The target was phosphoribosyl-AMP cyclohydrolase from the Bacteroidota/Chlorobiota group.

Target sequence: MKKLILEYQNKWASGIVEIGKTKNNFKESVSVTTKFINELYDFENGNVQFKPTKASEKQFRNDFESALSYFIGNNTDFSEDSGFALNPWVSVEFENDSINVVGDVGIAMGNYFFTDLKGEKTKVEYSFVYKREGESLRIILHHSSLPYALV

Starting minibinder sequence: RSRRSRRRRRRLAQLQEALMEAFFAALDEDDDDDDDDDEENERRTNEKIWAFIRLLAKILKALSQ

Co-folded model of the target and the binder:
């Protein structure tokens, strides 16, 4: 279970980087990000709780459209969305604090670091909850925030 | 979660992706117009894309019930 969580963190990190490469082609951004969400999140069962860092008005993105909108923006129904993944990021690096396994559920918490085109890193705190499905994992909770007092 | 449930989810994801592909192909045929600005045309195209995404989400939800 823990080894599979590390693998799926790498899939998430690589996926964010690949979405960023589509910055100049919004149709491609939609297509690539749809595949990313479908592979990594469990929205199809309605089992996802998602609070991304930069969502302040519609804070909770618990369905496919609202999550997709956070990542790629350009959606007048979510005017606050600048497209987090279309910044773009050149790398995402996890720094795990703890990983706990309870049955077929894995819980990971720690930091991840987003590196931009200038090489500047942004430290963000994450929580992921994974549900195991055979040899696959799906995210059922994703909470992401800036460290306290960095406003 | 049974193998049947995972197979149905995979088929629905494949359908979603195929329908998006077909929709984008239809949009490209409309983009032959010589109206070459601009931020407004891009905004209108993106609004059509999001309207389609919302419609598709409703269809997939109905099929999953």
């Amino acid at each position: 279970m823990k080894k599979l969580i590390l693998e799926y963190q790498n899939k998430w990190a690589s996926g964010i980087v690949e979405i960023g490469k589509t910055k100049n082609n919004f149709k491609e951004s939609v297509s690539v990000t749809t595949k990313f969400i479908n592979e990594l999140y469990d929205f199809e069962n309605g089992n996802v709780q998602f609070k991304p860092t930069k969502a302040s008005e519609k804070q909770f993105r618990n369905d496919f459209e609202s999550a997709l909108s956070y990542f790629i923006g350009n959606n007048t129904d979510f005017s606050e969305d600048s497209g987090f993944a279309l910044n773009p990021w050149v790398s995402v690096e996890f720094e795990n604090d703890s990983i706990n396994v309870v049955g077929d559920v894995g819980i990971a918490m720690g930091n991840y670091f987003f590196t931009d085109l200038k090489g500047e890193k942004t430290k963000v705190e994450y929580s992921f909850v994974y549900k195991r499905e055979g040899e696959s994992l799906r995210i059922i909770l994703h909470h992401s925030s800036l460290p306290y007092a960095l406003v | 979660r049974s193998r049947r449930s995972r197979r149905r989810r995979r088929r629905l994801a494949q359908l979603q992706e195929a329908l998006m592909e077909a929709f984008f192909a239809a949009l490209d045929e409309d983009d032959d117009d010589d109206d070459d600005d601009d931020e407004e045309n891009e905004r209108r195209t993106n609004e059509k894309i999001w309207a389609f995404i919302r419609l598709l989400a409703k269809i997939l939800k109905a099929l999953s019930q």

All structures and binding outcomes here were computed rather than measured, so experiments might show something different.

## Candidate 1: D28Q

In the starting design, the first incumbent, binder Asp28 in helix 1 formed a salt bridge with target Lys27. Substituting glutamine left the score about level. Gln28 only grazed the lysine, which suggested that this charge pair contributed little. The incumbent stayed.

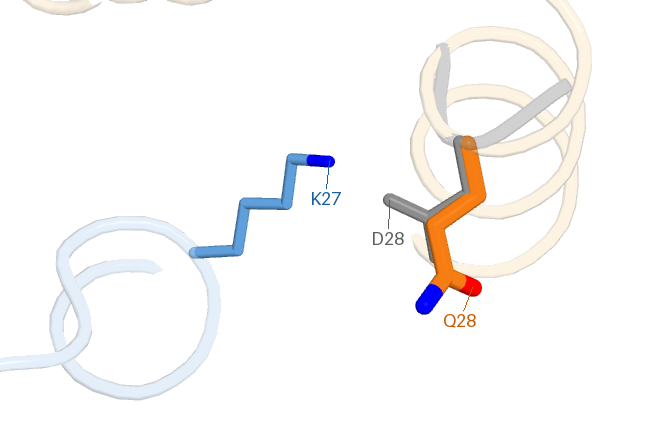
D28Q beside target Lys27, with the old side chain in gray, the new one in orange and the target residue in blue. In every panel, a dashed line is a polar contact in that particular model; the text counts only contacts that most of the models share.

## Candidate 2: Q16L+I49L

Binder Gln16, in helix 1, hydrogen-bonded to target Asn38, while Ile49, in helix 2, rested against target Phe26. With leucine at both positions, the candidate was far inferior by the score and was dropped. Leu16 lay against target Thr34 and Phe64, and Leu49 touched target Phe26 and Lys27. Binder Arg10 also came near the like-charged target Arg138. The lost hydrogen bond, the altered branching at position 49 or that repulsion could each have contributed.

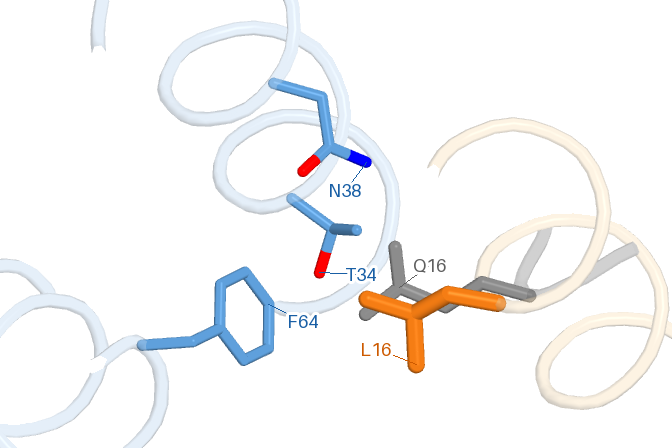
Q16L with target Thr34, Asn38 and Phe64.

## Candidate 3: R1Y+E47D

Arg1, at the binder's tip, had no lasting target contact, and Glu47 in helix 2 only brushed target Thr76. The candidate roughly tied with the incumbent and was not kept. Tyr1 skimmed target Glu133 and Asp47 still brushed Thr76, so both positions seemed peripheral.

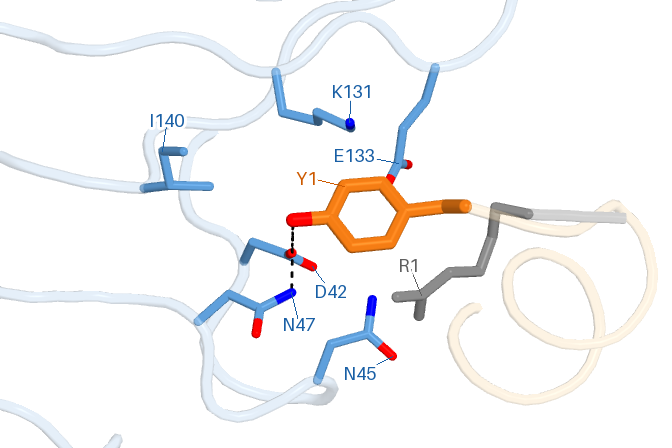
R1Y with target residues including Asp42, Asn45 and Glu133.

## Candidate 4: F24D+N46A

Binder Phe24 in helix 1 covered target Lys27 and Val30, and Asn46 in helix 2 touched target Phe26. These substitutions proved inferior by the score and were discarded. Ala46 still reached Phe26, but Asp24 hardly met Lys27, and binder Arg9 lost its salt bridge to target Glu133. A short, charged side chain probably suited the nonpolar surface around Val30 poorly, although N46A may have shared the blame.

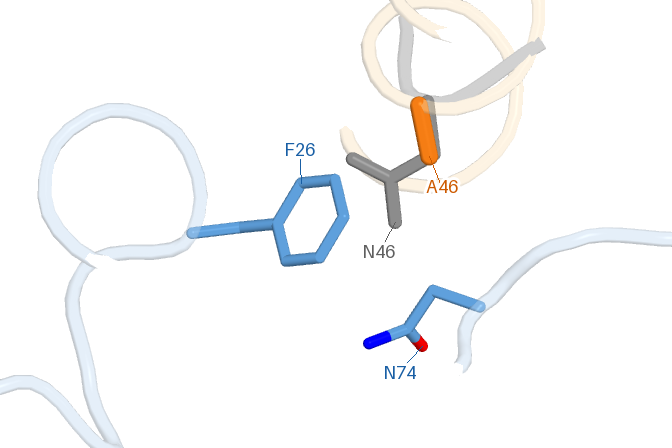
N46A with target Phe26 and Asn74.

## Candidate 5: F24L

Binder Phe24, lying over target Lys27 and Val30, was next changed to leucine alone. The result was superior by the score and became the incumbent. Leu24 kept the Lys27 contact, while binder Ile49 picked up Val30 and binder Glu21 gained a hydrogen bond to target Ser31. Binder Met20 left target Thr34, and binder Ile53 traded target Leu68 for Glu65. A smaller side chain that remained hydrophobic may have let both helices settle more favorably.

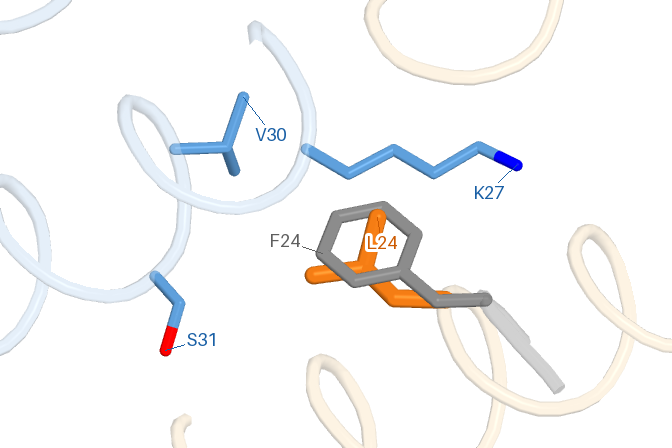
F24L with target Lys27, Val30 and Ser31.

## Candidate 6: Q16R+E17D

In the new incumbent, binder Gln16 and Glu17 both hydrogen-bonded to target Asn38, and they touched target Phe64 and Lys35, respectively. By the score, the candidate was inferior, and it was set aside. Arg16 and Asp17 preserved the bonds to Asn38 but lost the other two contacts, hinting that packing mattered alongside hydrogen bonding.

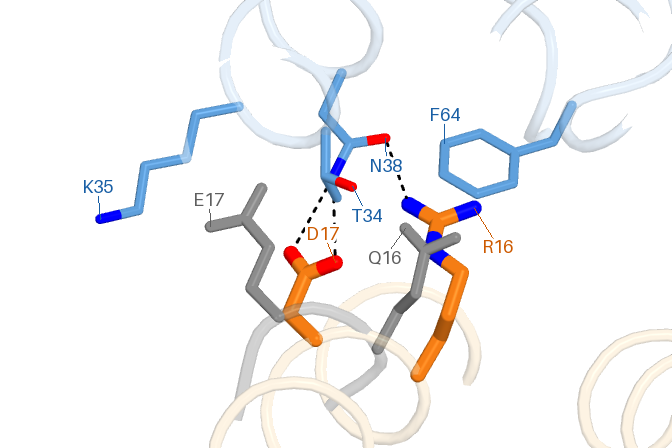
Q16R+E17D with target Thr34, Lys35, Asn38 and Phe64.

## Candidate 7: R1Q+R9K

Binder Arg1 had no regular partner, whereas Arg9 in helix 1 lay against target Glu44 and Asn45 and hydrogen-bonded to the latter. The score hardly moved, leaving the incumbent in place. Gln1 remained free, and Lys9 kept the packing without the hydrogen bond. Another long, positive side chain was apparently an adequate substitute.

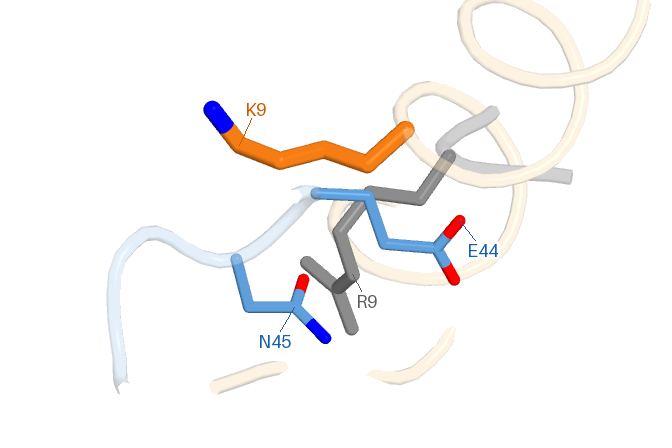
R9K with target Glu44 and Asn45.

## Candidate 8: R6H+Q16E

Binder Arg6 in helix 1 only grazed target Glu133, while Gln16 engaged target Asn38 and Phe64. This pair came out inferior by the score and was not retained. His6 packed against Glu133, and Glu16 kept both of glutamine's contacts, so the contacts did not explain the decline. Placing a charge beside the nonpolar Phe64 was one possible cost.

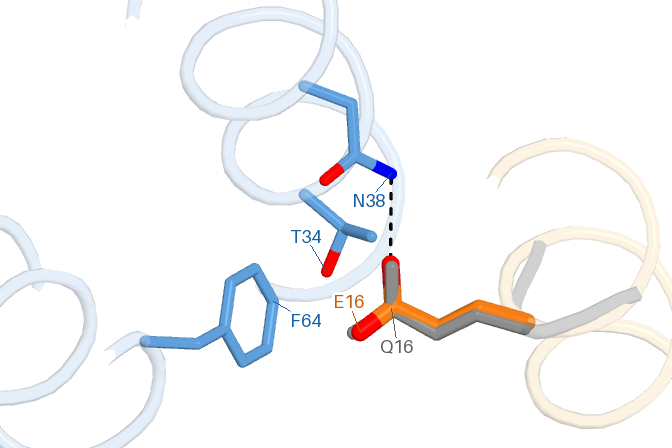
Q16E with target Thr34, Asn38 and Phe64.

## Candidate 9: E17M+I49L

Binder Glu17 leaned on target Lys35 and bonded to Asn38, and binder Ile49 sat against target Phe26 and Val30. The candidate was inferior by a large margin in the score, so the incumbent stood. Met17 touched target Thr34 and Lys35 but lost the hydrogen bond, while Leu49 exchanged Val30 for target Lys27. Both candidates containing I49L had fallen sharply, suggesting that isoleucine's shape fitted better, though neither isolated that substitution.

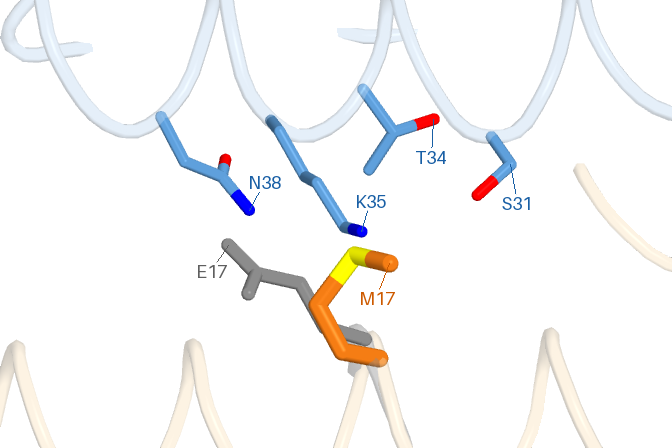
E17M with target Ser31, Thr34, Lys35 and Asn38.

## Candidate 10: A13H+W50F

Binder Ala13 in helix 1 lightly touched target Asn38 and Glu44. Binder Trp50 in helix 2 nestled among target Phe26, Glu65, Leu68, Ser69, Ile72, Asn74 and Asn75, hydrogen-bonding to the backbone of Gly73 and Asn74. Changing both gave a comparable score, and neither substitution was adopted. His13 packed against Asn38 and Glu44 and bonded to Glu44. Phe50 retained much of the packing but lost Ser69, Ile72 and the backbone bonds. The ring may have been sufficient, or His13 may have offset a loss.

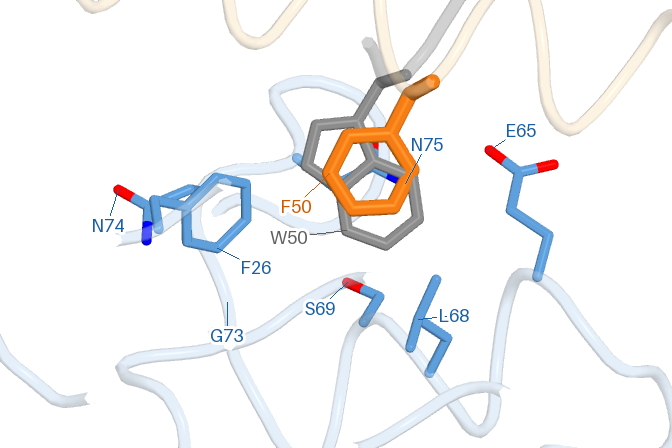
W50F with target residues including Phe26, Glu65, Leu68 and Asn74.

## Candidate 11: W50Y

Tyrosine alone replaced binder Trp50, which spanned target Phe26, the helix bearing Leu68 and the loop at Gly73 and Asn74. The score was essentially unchanged, and tryptophan stayed. Tyr50 gave up Leu68 and Ile72 but kept the other target packing and the bond to the Gly73 backbone. A somewhat smaller aromatic side chain thus appeared to fill the site adequately.

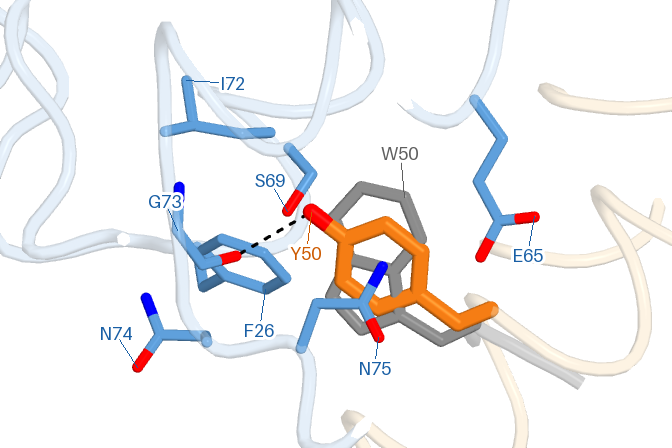
W50Y with target residues including Phe26, Ser69, Gly73 and Asn74.

## Candidate 12: A57L

Binder Ala57 in helix 2 made no consistent contact with the target. Leucine there scored on a par with the incumbent and was not carried forward. Leu57 reached target Phe64 and Glu65, but binder Ile53 lost its contact with Glu65, so the packing may simply have been redistributed.

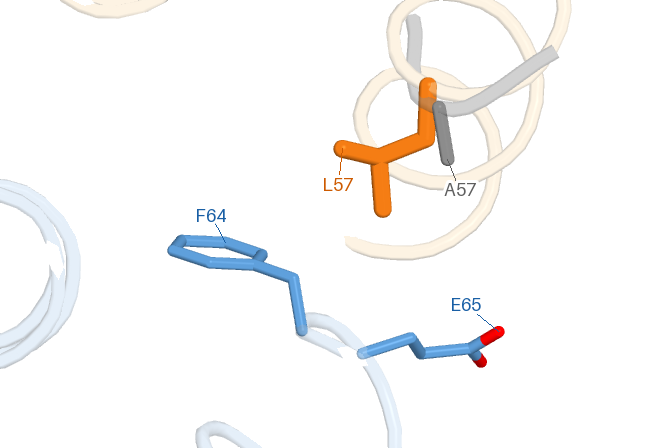
A57L with target Phe64 and Glu65.

## Candidate 13: D32L

Asp32 sat in a binder loop without a target partner. Exchanging it for leucine made no appreciable difference to the score, and the incumbent remained. Leu32 also stayed clear of the target, probably explaining why so large a chemical change was tolerated.

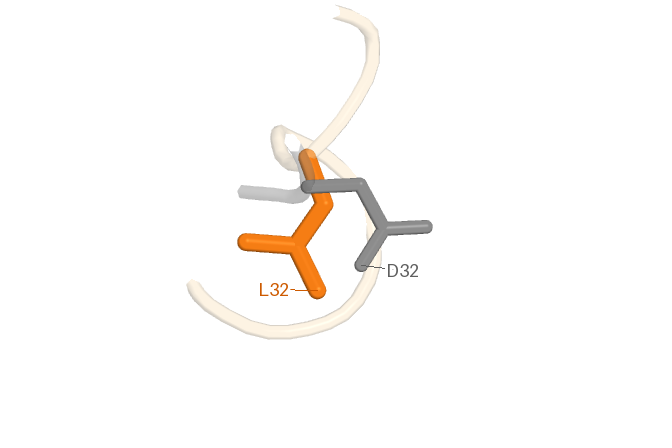
D32L, with no target residue near enough to be drawn.

## Candidate 14: M20Q

Binder Met20 in helix 1 rested on target Val30. The glutamine candidate was neither superior nor inferior by the score, so methionine was retained. Gln20 hydrogen-bonded to target Thr34 instead, apparently trading a nonpolar contact for a polar one of similar worth.

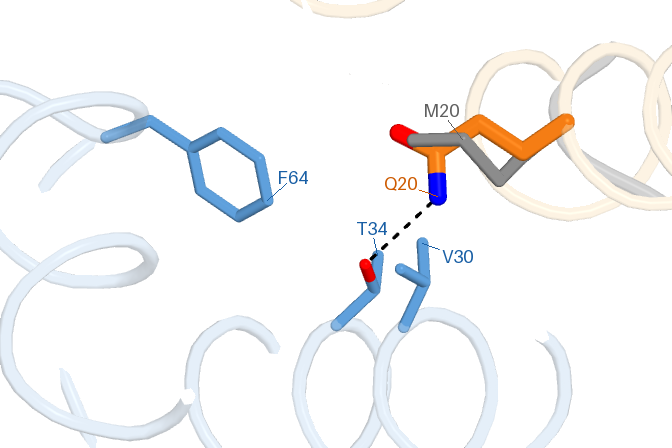
M20Q with target Val30, Thr34 and Phe64.

## Candidate 15: W50S

Serine took the place of binder Trp50, which packed between target Phe26, Leu68 and the loop around Asn74. The score marked this candidate as far inferior, and it was rejected. Ser50 still bonded to the Asn74 backbone, but all of the ring's packing was gone. Set beside the tolerated phenylalanine and tyrosine, this single substitution implied that bulk mattered more here than a hydrogen bond.

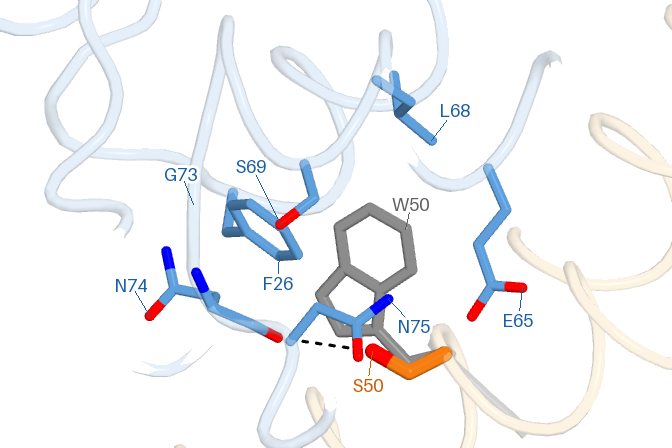
W50S with target residues including Phe26, Leu68, Gly73 and Asn74.

## Candidate 16: R6T+Q16S

Binder Arg6 skimmed target Glu133, and binder Gln16 bonded to target Asn38 while touching Phe64. Shortening both produced a design inferior by the score, which was not kept. Thr6 still skimmed Glu133, but Ser16 scarcely reached Asn38 and lost Phe64. Serine was probably too short for the position, although its effect was not separated from that of R6T.

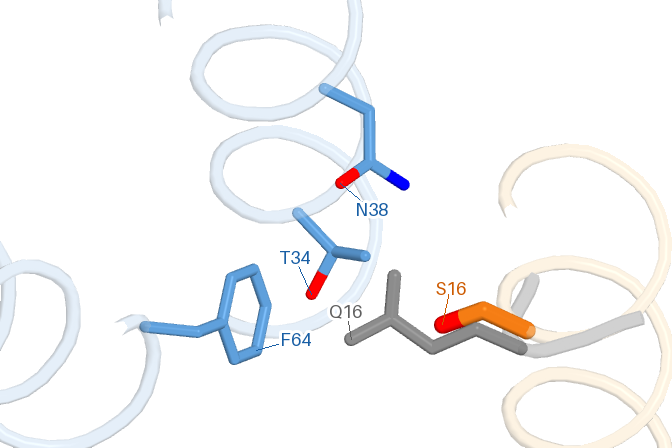
Q16S with target Thr34, Asn38 and Phe64.

## Candidate 17: L27Y+W50H

Binder Leu27 in helix 1 leaned on target Lys27, while Trp50 occupied its broad site between target Phe26 and the Asn74 loop. This combination was greatly inferior by the score, and the incumbent held. Neither new side chain could be placed reliably, so no contacts could explain the result. Histidine may have been too small and polar, or tyrosine too bulky at position 27.

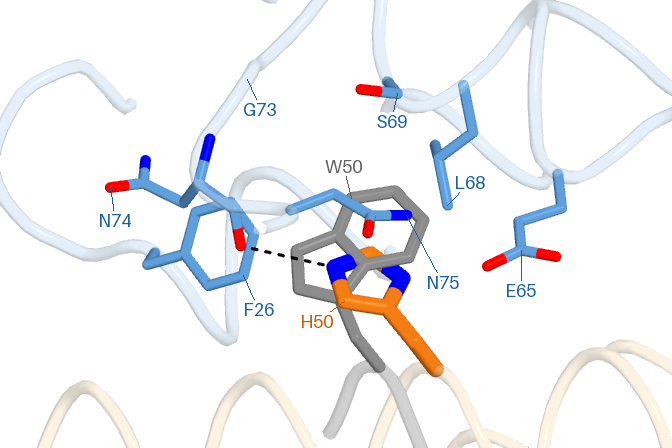
W50H with target residues including Phe26, Glu65, Leu68 and Asn74.

## Candidate 18: R9N+E21D

In helix 1, binder Arg9 lay against target Glu44 and Asn45 and bonded to Asn45, while binder Glu21 bonded to target Ser31. Superior by the score, this candidate became the incumbent. Asn9 kept the Asn45 bond and added one to the Glu44 backbone. Asp21 kept Ser31 and gained a salt bridge with target Lys35, and binder Arg6 formed another with target Asp42. The shorter side chains may have aligned these polar groups better, but neither substitution could be credited alone.

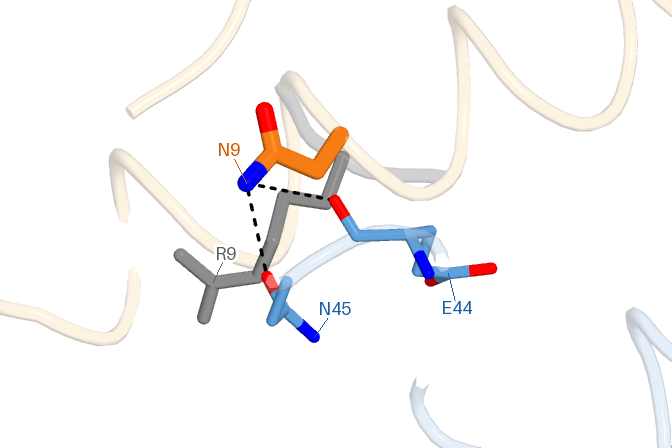
R9N with target Glu44 and Asn45.

## The resulting design

Candidate 18, carrying R9N+E21D+F24L, was the best overall. It was far superior to the starting design by the score, and its interface was predicted with confidence.

Final sequence: RSRRSRRRNRRLAQLQEALMDAFLAALDEDDDDDDDDDEENERRTNEKIWAFIRLLAKILKALSQ

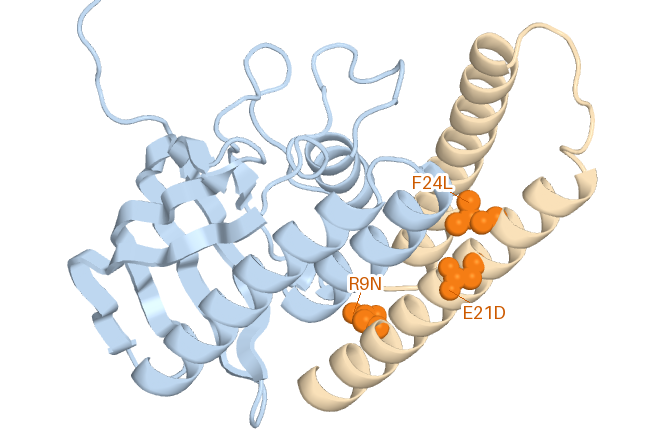
The whole final complex, with the target in pale blue, the binder in pale orange and the side chains of R9N+E21D+F24L as orange spheres.

## What the predictions favored

On binder helix 2, the predictions favored a large aromatic side chain at position 50, set between target Phe26, the Leu68 helix and the Asn74 loop. Tryptophan and tyrosine both served, as did phenylalanine alongside A13H. Nearby, target Phe26, Lys27 and Val30 were best covered by aliphatic side chains: leucine at binder position 24 and, less certainly, isoleucine at 49.

Along the rest of helix 1, predicted binding favored polar side chains of suitable reach. Binder Gln16 and Glu17 met target Asn38, while the jointly introduced Asn9 and Asp21 engaged target Glu44 and Asn45 at one end and Ser31 and Lys35 at the other. Binder positions 1, 20, 28, 32, 47 and 57 tolerated the substitutions tried without benefiting from them.

The clearest thing to avoid was a small side chain at binder position 50. On the weaker evidence of paired substitutions, the predictions also disfavored replacing Gln16 or Glu17, placing aspartate at 24 or leucine at 49, and combining Tyr27 with His50.